Changing a minibinder against the Gordonia TY-Chap N-terminal domain-containing protein

The target is the TY-Chap N-terminal domain-containing protein from Gordonia.

Target sequence, possibly one domain of the protein: MVDASDVFSESAFDAALERIWVRFRCELADLLDGMTADHPITVYALWTEMFGPQPTIAFTHTGNSRLRLTVAARDLYPYGPEDAERVALLTAEGWRSLRDGTCIREFAQRRVDAAAMAAQYALRDVWDVPDPTYLVSDQDRELRTFVTSRAAAREPKMR

Starting binder: MTAEDIQTTKDLIIVITRRFERDNSKAIEKLGGSEELADVLQSFYDTFMAEYNYLQGLLKAAQ

Co-folded model of the target and the binder:
């Protein structure tokens, strides 16, 4: 009896969560590796609650073999112009804050692993996304998940 | 299905179960003590444990 208490312990949860975040970074890096200038990618959290910022990161090629990550100011907080704390956390990790509050970070195009890590930092550590099952990519209006189970290996059907 | 995919699926079962509790915590608290709710929750946990044990058996067999 009670095999569930060992499987669902806090330490088992923490370990599983770390492995799933690693899987997310690998999947995102692969997606970015295949990205072209004509087909930018947006990654965002698909929340069930309608109020509050929806963490969103846009990935674009800016020319000169560079990859740009962009977080629009409107996605930082629903109740004010900008949350100085979130912007400060991003800038401490090398993001630049623009005059309109938009934050950007750029990499050489081939550095997809570094870009995926920067995206994870923003999503997990700045926006507090609890796990990557909330995250989807949108490319050419095609939504894809990053981490799926064998039983749930199909596209999300909810809007 | 690779061993990595099996491990990811086990990890998802763990994470999704905790997410279910968090996302429904208000309803679970409000309905606490309900025999019907306790039966539904037990059925969810039994289903998750059955899938977890199946996947664990696949990994052990691969060793």
């Amino acid at each position: 009896m009670v095999d569930a208490s060992d499987v669902f312990s806090e330490s088992a949860f923490d370990a599983a969560l770390e492995r799933i975040w690693v899987r997310f970074r690998c999947e995102l890096a692969d997606l970015l590796d295949g990205m072209t200038a004509d087909h930018p990618i947006t990654v965002y959290a698909l929340w069930t609650e309608m109020f509050g910022p929806q963490p969103t990161i846009a990935f674009t090629h800016t020319g000169n073999s560079r990859l740009r990550l962009t977080v629009a100011a409107r996605d930082l907080y629903p109740y004010g112009p900008e949350d100085a704390e979130r912007v400060a956390l991003l800038t401490a990790e090398g993001w630049r804050s623009l005059r309109d509050g938009t934050c950007i970070r750029e990499f050489a195009q081939r550095r997809v692993d570094a870009a995926a890590m920067a995206a994870q930092y923003a999503l997990r550590d700045v926006w507090d996304v609890p796990d990557p099952t909330y995250l989807v990519s949108d490319q050419d209006r095609e939504l894809r998940t990053f981490v799926t189970s064998r039983a749930a290996a199909r596209e999300p059907k909810m809007r | 299905m690779t061993a990595e995919d099996i491990q990811t699926t086990k990890d998802l079962i763990i994470v999704i179960t905790r997410r279910f509790e968090r996302d429904n915590s208000k309803a679970i608290e409000k309905l606490g003590g309900s025999e019907e709710l306790a039966d539904v929750l037990q059925s969810f946990y039994d289903t998750f444990m059955a899938e977890y044990n199946y996947l664990q058996g696949l990994l052990k067999a691969a060793q």

Nothing here is measured in a lab: all structures and outcomes are computed predictions.

Step 1 changes the binder by D11→T, R19→L and D23→L, yielding a design predicted to grip less firmly than the start, our initial template. All three sit on helix 1. Binder D11 forms a salt bridge with target R19, binder R19 hydrogen bonds to target T133 and rests against Y134, and binder D23 grazes that tyrosine. The variant cannot be placed reliably. Lost polar pairings are a plausible cause, but no single change can be blamed. The template stays.

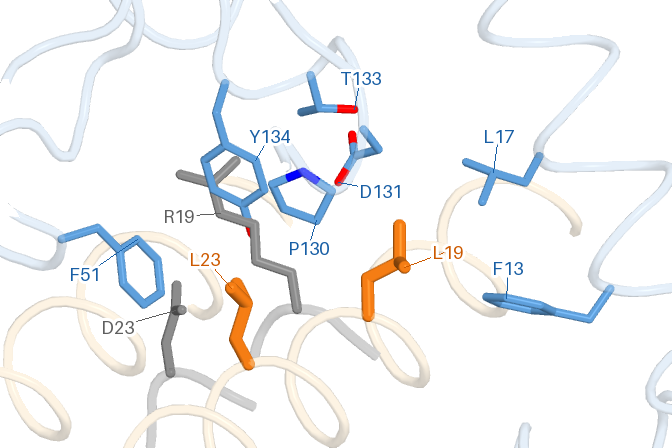
Binder R19→L and D23→L near target F51, T133 and Y134, with old side chains gray, new ones orange and target residues blue. In every panel, a dashed line is a polar contact in that particular model; the discussion ignores those that don't recur across predictions.

In step 2, should R18→K be made, predicted recognition stays about the same. Lysine keeps the salt bridge to target E10 and the contact with F13, and adds a hydrogen bond to the target's F8 backbone. Either positive side chain seems to serve, and the template keeps arginine.

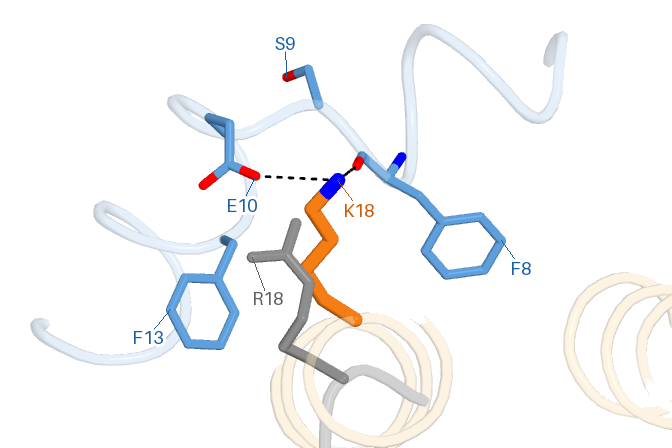
Binder R18→K beside target F8, E10 and F13.

With D5→S, V15→Y and Y54→W in step 3, the modelled grip is worse. In the template, binder D5 pairs with target R23, binder V15 nestles among target F13, A16, I20 and D131, and binder Y54, on helix 2, brushes target R150. Tyrosine may be too bulky for the valine's space, but without a dependable pose that remains a guess. None is kept.

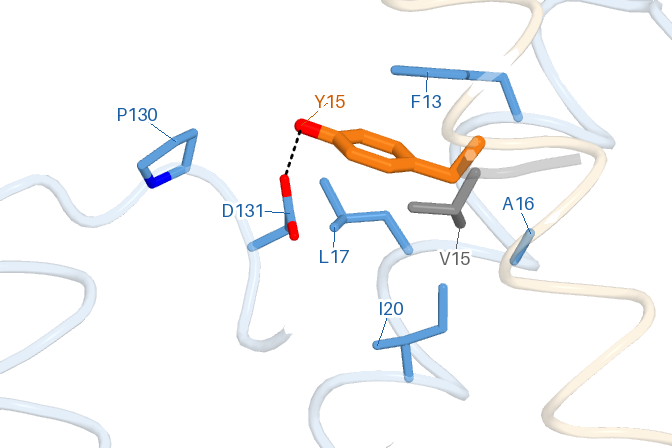
Binder V15→Y among target F13, A16, I20 and D131.

Computationally, the binder carrying M49→W in step 4 binds comparably to the template. This helix 2 position trades target A4 and F8 for V2 while keeping V7, apparently swapping one hydrophobic contact for another. Methionine stays.

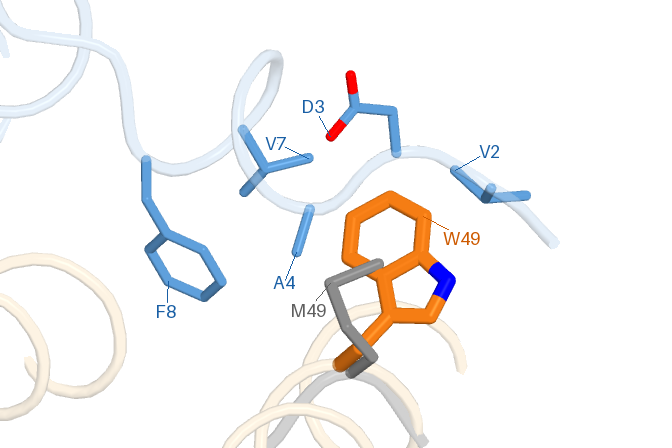
Binder M49→W near target V2, A4, V7 and F8.

Following D5→E in step 5, the binder is expected to bind more tightly. Position 5 gives up its salt bridge to target R23 and only skims target R150, while binder T8 loses its hydrogen bond to target R23. However, binder E4 takes over the bridge, binder R22 pairs with target D131, and binder R19 bonds to the backbone of target T133. The benefit therefore looks indirect. This becomes the template.

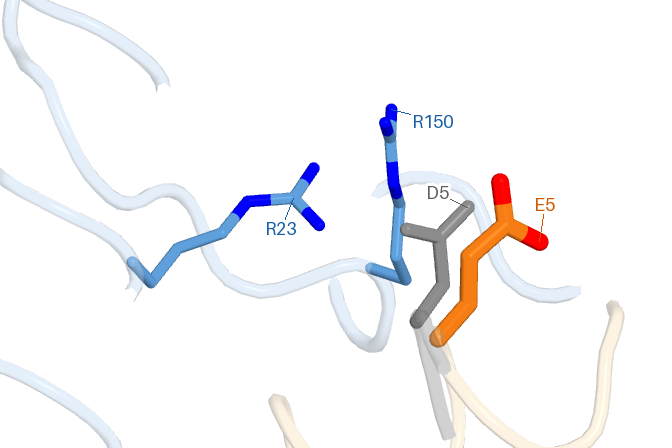
Binder D5→E with target R23 and R150.

Step 6 combines M1→F, E4→W and R18→E, yielding a binder predicted to grip far more firmly. Binder F1 has no lasting contact. Binder W4 lies against target R23 in place of the salt bridge, plausibly because an aromatic ring suits arginine's flat, charged group. Binder E18 still touches target F13 but loses the bonds to E10 and the F8 backbone. The binder also moves, bringing its Q7 onto target R19 and its D23 and K26 onto target F51. This step alone cannot divide the credit, and all three changes enter the template.

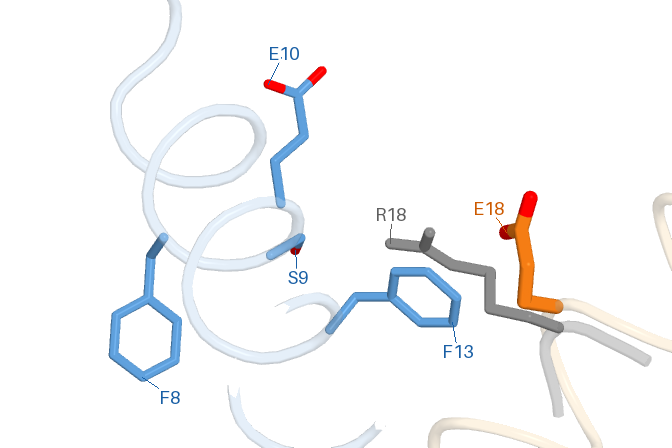
Binder R18→E beside target F8, E10 and F13.

In step 7, should W4→E and E35→K be made, recognition is predicted to deteriorate sharply. The ring against target R23 is gone, and no trustworthy pose emerges. Binder position 35 lies in a loop without stable target contact, so suspicion falls on position 4. Both are dropped.

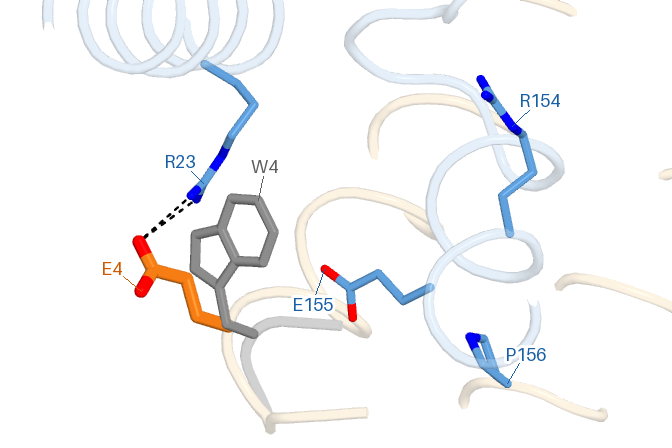
Binder W4→E near target R23, R154, E155 and P156.

With E18→L and K26→L in step 8, the computed grip is much worse. The old side chains touch target F13 and F51 respectively. Leucine might seem a natural partner for phenylalanine, yet neither new residue holds a contact, and the repositioned binder also loses packing at W4, Q7 and D11. The template is unchanged.

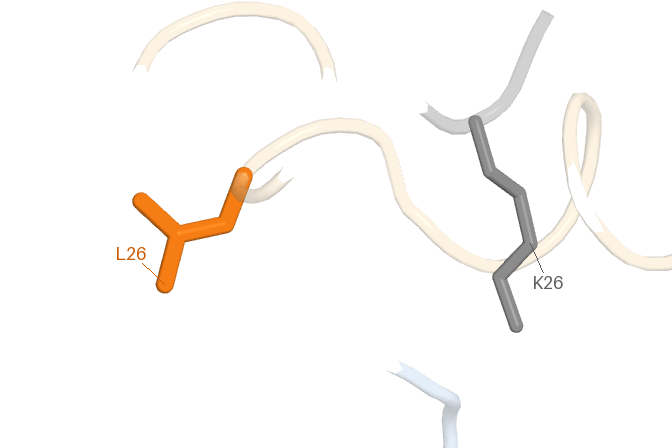
Binder K26→L, with the old binder laid onto the new pose and no target residue close enough to draw.

Computationally, the binder carrying only W4→E in step 9 binds far less favorably than the template. Glutamate finds no stable partner, the pose changes, and binder Q7 leaves target R19. This isolates tryptophan as important in this template, and it stays.

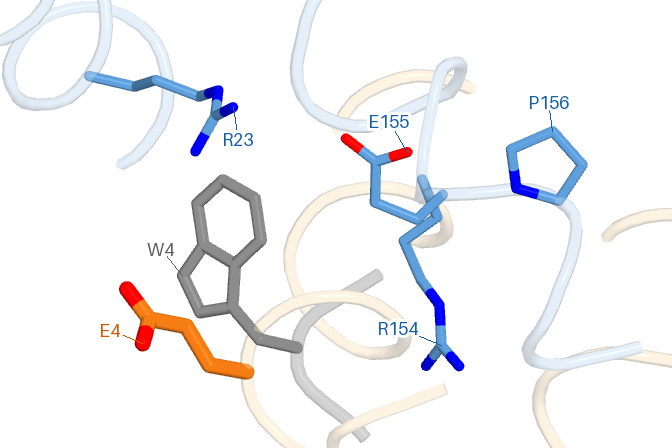
Binder W4→E with target R23 and R154 to P156.

Following I16→P in step 10, the binder is expected to bind much less tightly. Isoleucine only grazes target T133, so little direct contact is at stake, yet the variant has no reliable placement. Proline lacks a backbone amide hydrogen and probably disrupts the middle of helix 1. It is discarded.

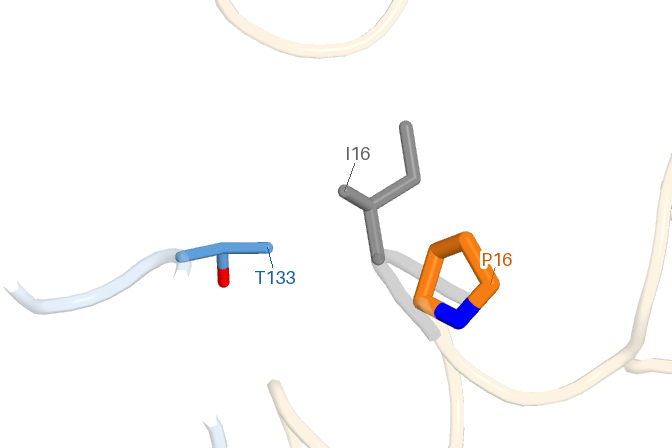
Binder I16→P near target T133, with the variant laid onto the template's pose.

Step 11, W4→M, yields a binder predicted to grip far less firmly. No convincing pose is found. Hydrophobicity alone seems insufficient here, perhaps because flexible methionine cannot offer target R23 a broad aromatic face. The template keeps W4.

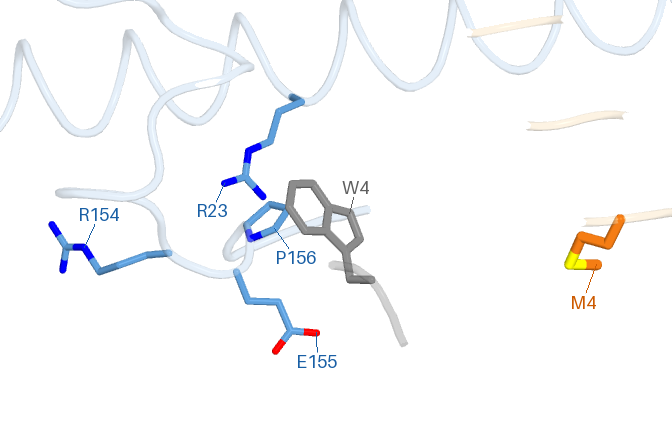
Binder W4→M near target R23 and R154 to P156, with the variant laid onto the template's pose.

In step 12, should F1→N, D11→E and A27→L be made, predicted recognition falls steeply. Binder position 1 stays unengaged, and position 27 goes from brushing target F51 to resting on target L46 in an altered pose. Binder D11 sits against target A16, R19 and I20 and bridges to the arginine, whereas E11 holds none of these despite having the same charge. Its extra length may matter, though the change is not isolated. None carries forward.

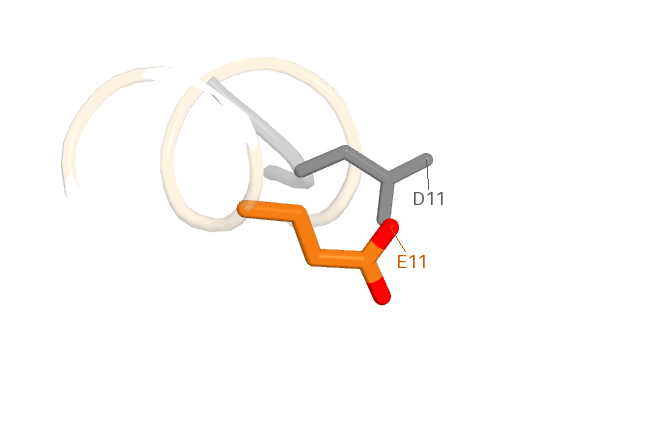
Binder D11→E, with the old binder laid onto the new pose and no target residue near enough to draw.

With D11→Q alone in step 13, the modelled grip is much worse. Glutamine keeps none of aspartate's contacts, and as the binder moves, its W4 leaves target R23 and its I14 leaves target A16. Together with step 12, this suggests the site needs both negative charge and short reach. D11 stays.

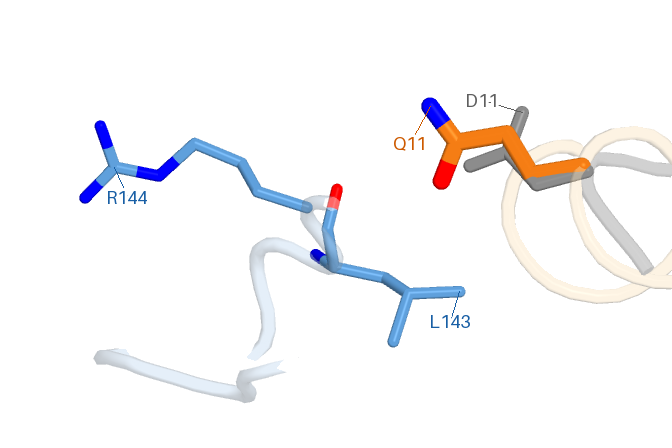
Binder D11→Q with target L143 and R144, the old binder laid onto the new pose.

Computationally, the binder carrying T8→Y, D11→W and V15→L in step 14 binds far less favorably. In the template, binder T8 lightly touches target I20 and R23, and binder V15 meets target A16 and D131. The variant has no dependable pose. Three larger side chains could crowd this face, and the acid that pairs with target R19 is gone too. The template stands.

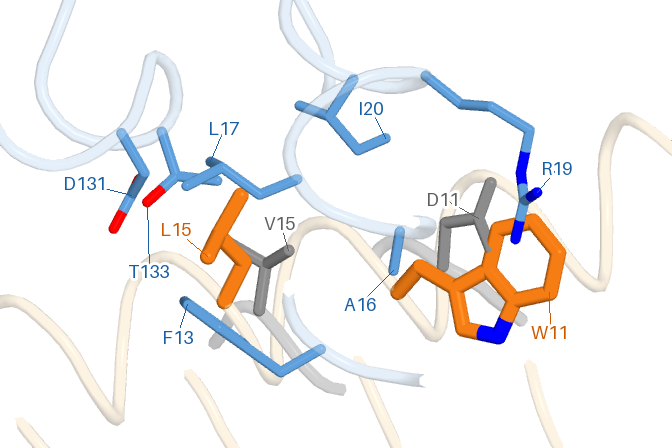
Binder V15→L and D11→W near target A16, R19, I20 and D131, with the variant laid onto the template's pose.

Following T17→N and E18→R in step 15, the binder is predicted to bind more tightly. Position 17 has no lasting contact before or after. Binder R18 regains the salt bridge to target E10 while staying against F13. Binder T8 again hydrogen bonds to target R23, and binder W4 and I16 gain packing on target R19 and T133 respectively, though binder D11 and I14 lose some. The restored charge pair is the likelier cause, but neither change is tested alone. Both enter the template.

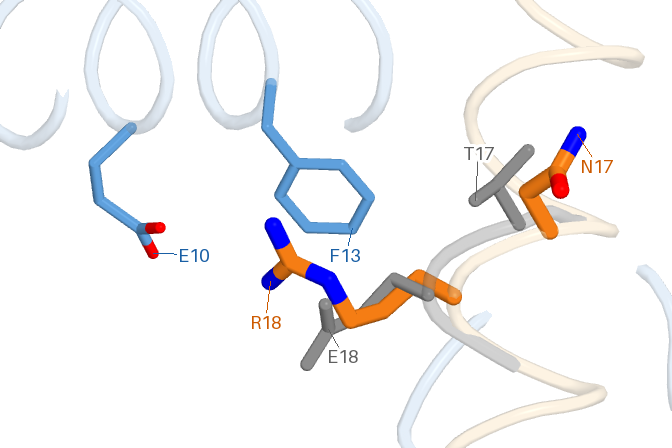
Binder E18→R and T17→N with target E10 and F13.

Step 16, W4→E with E5→D, yields a binder predicted to grip about as firmly as the template. Binder W4 touches target R19, V22 and R154 to P156 and bonds to the R154 backbone, all of which glutamate loses. Position 5 moves from target A153 to a glancing contact with R23. The binder resettles, with its D11, I13 and I14 gaining packing on target R19, V2 and A16. This may compensate, and the contrast with step 9 suggests that the need for tryptophan depends on the surrounding sequence. The template stays.

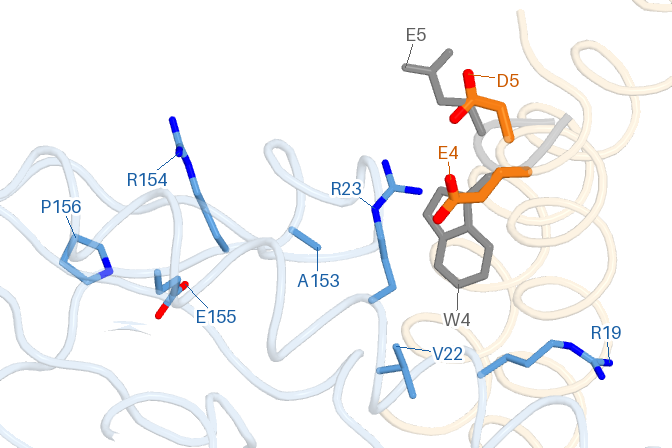
Binder W4→E and E5→D near target R19, V22, R23 and A153 to P156.

The best design is the step 15 template, which carries M1→F, E4→W, D5→E and T17→N and is predicted to bind far better than the start.

Final sequence: FTAWEIQTTKDLIIVINRRFERDNSKAIEKLGGSEELADVLQSFYDTFMAEYNYLQGLLKAAQ

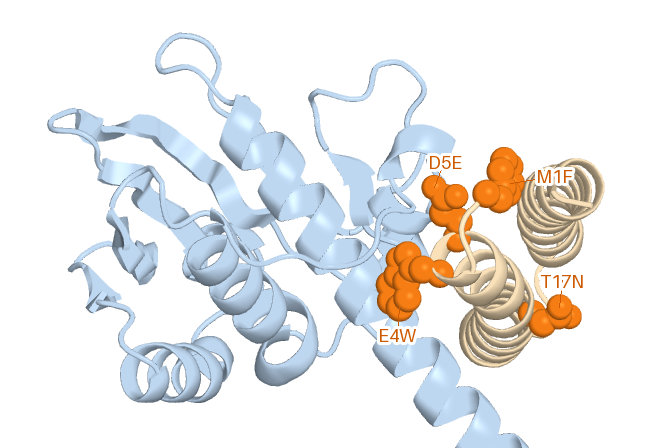
The whole final complex, with the target pale blue, the binder pale orange and side chains that differ from the start as orange spheres.

The predictions favor an unbroken helix 1 carrying most of the interface. They prefer aspartate at binder position 11 for target R19, and probably a positive side chain at 18 for target E10. Tryptophan at 4 reaches both a target helix and the R154 to P156 loop, although one background does about as well without it. Compact or aliphatic binder residues T8, L12, I14 and V15 cover the surface around target F13, L17 and I20. Farther along, binder R19, R22 and D23 make polar contacts with target D131, T133 and Y134, while binder K26, K30, L31 and F44 cover target M50 and F51, though these roles rest on modelled contacts rather than isolated changes. The predictions argue against proline within helix 1 and against replacing D11. Less certainly, since the changes come in groups, they also disfavor bulkier residues at 8 and 15 and leucine at 18, 19, 23 and 26.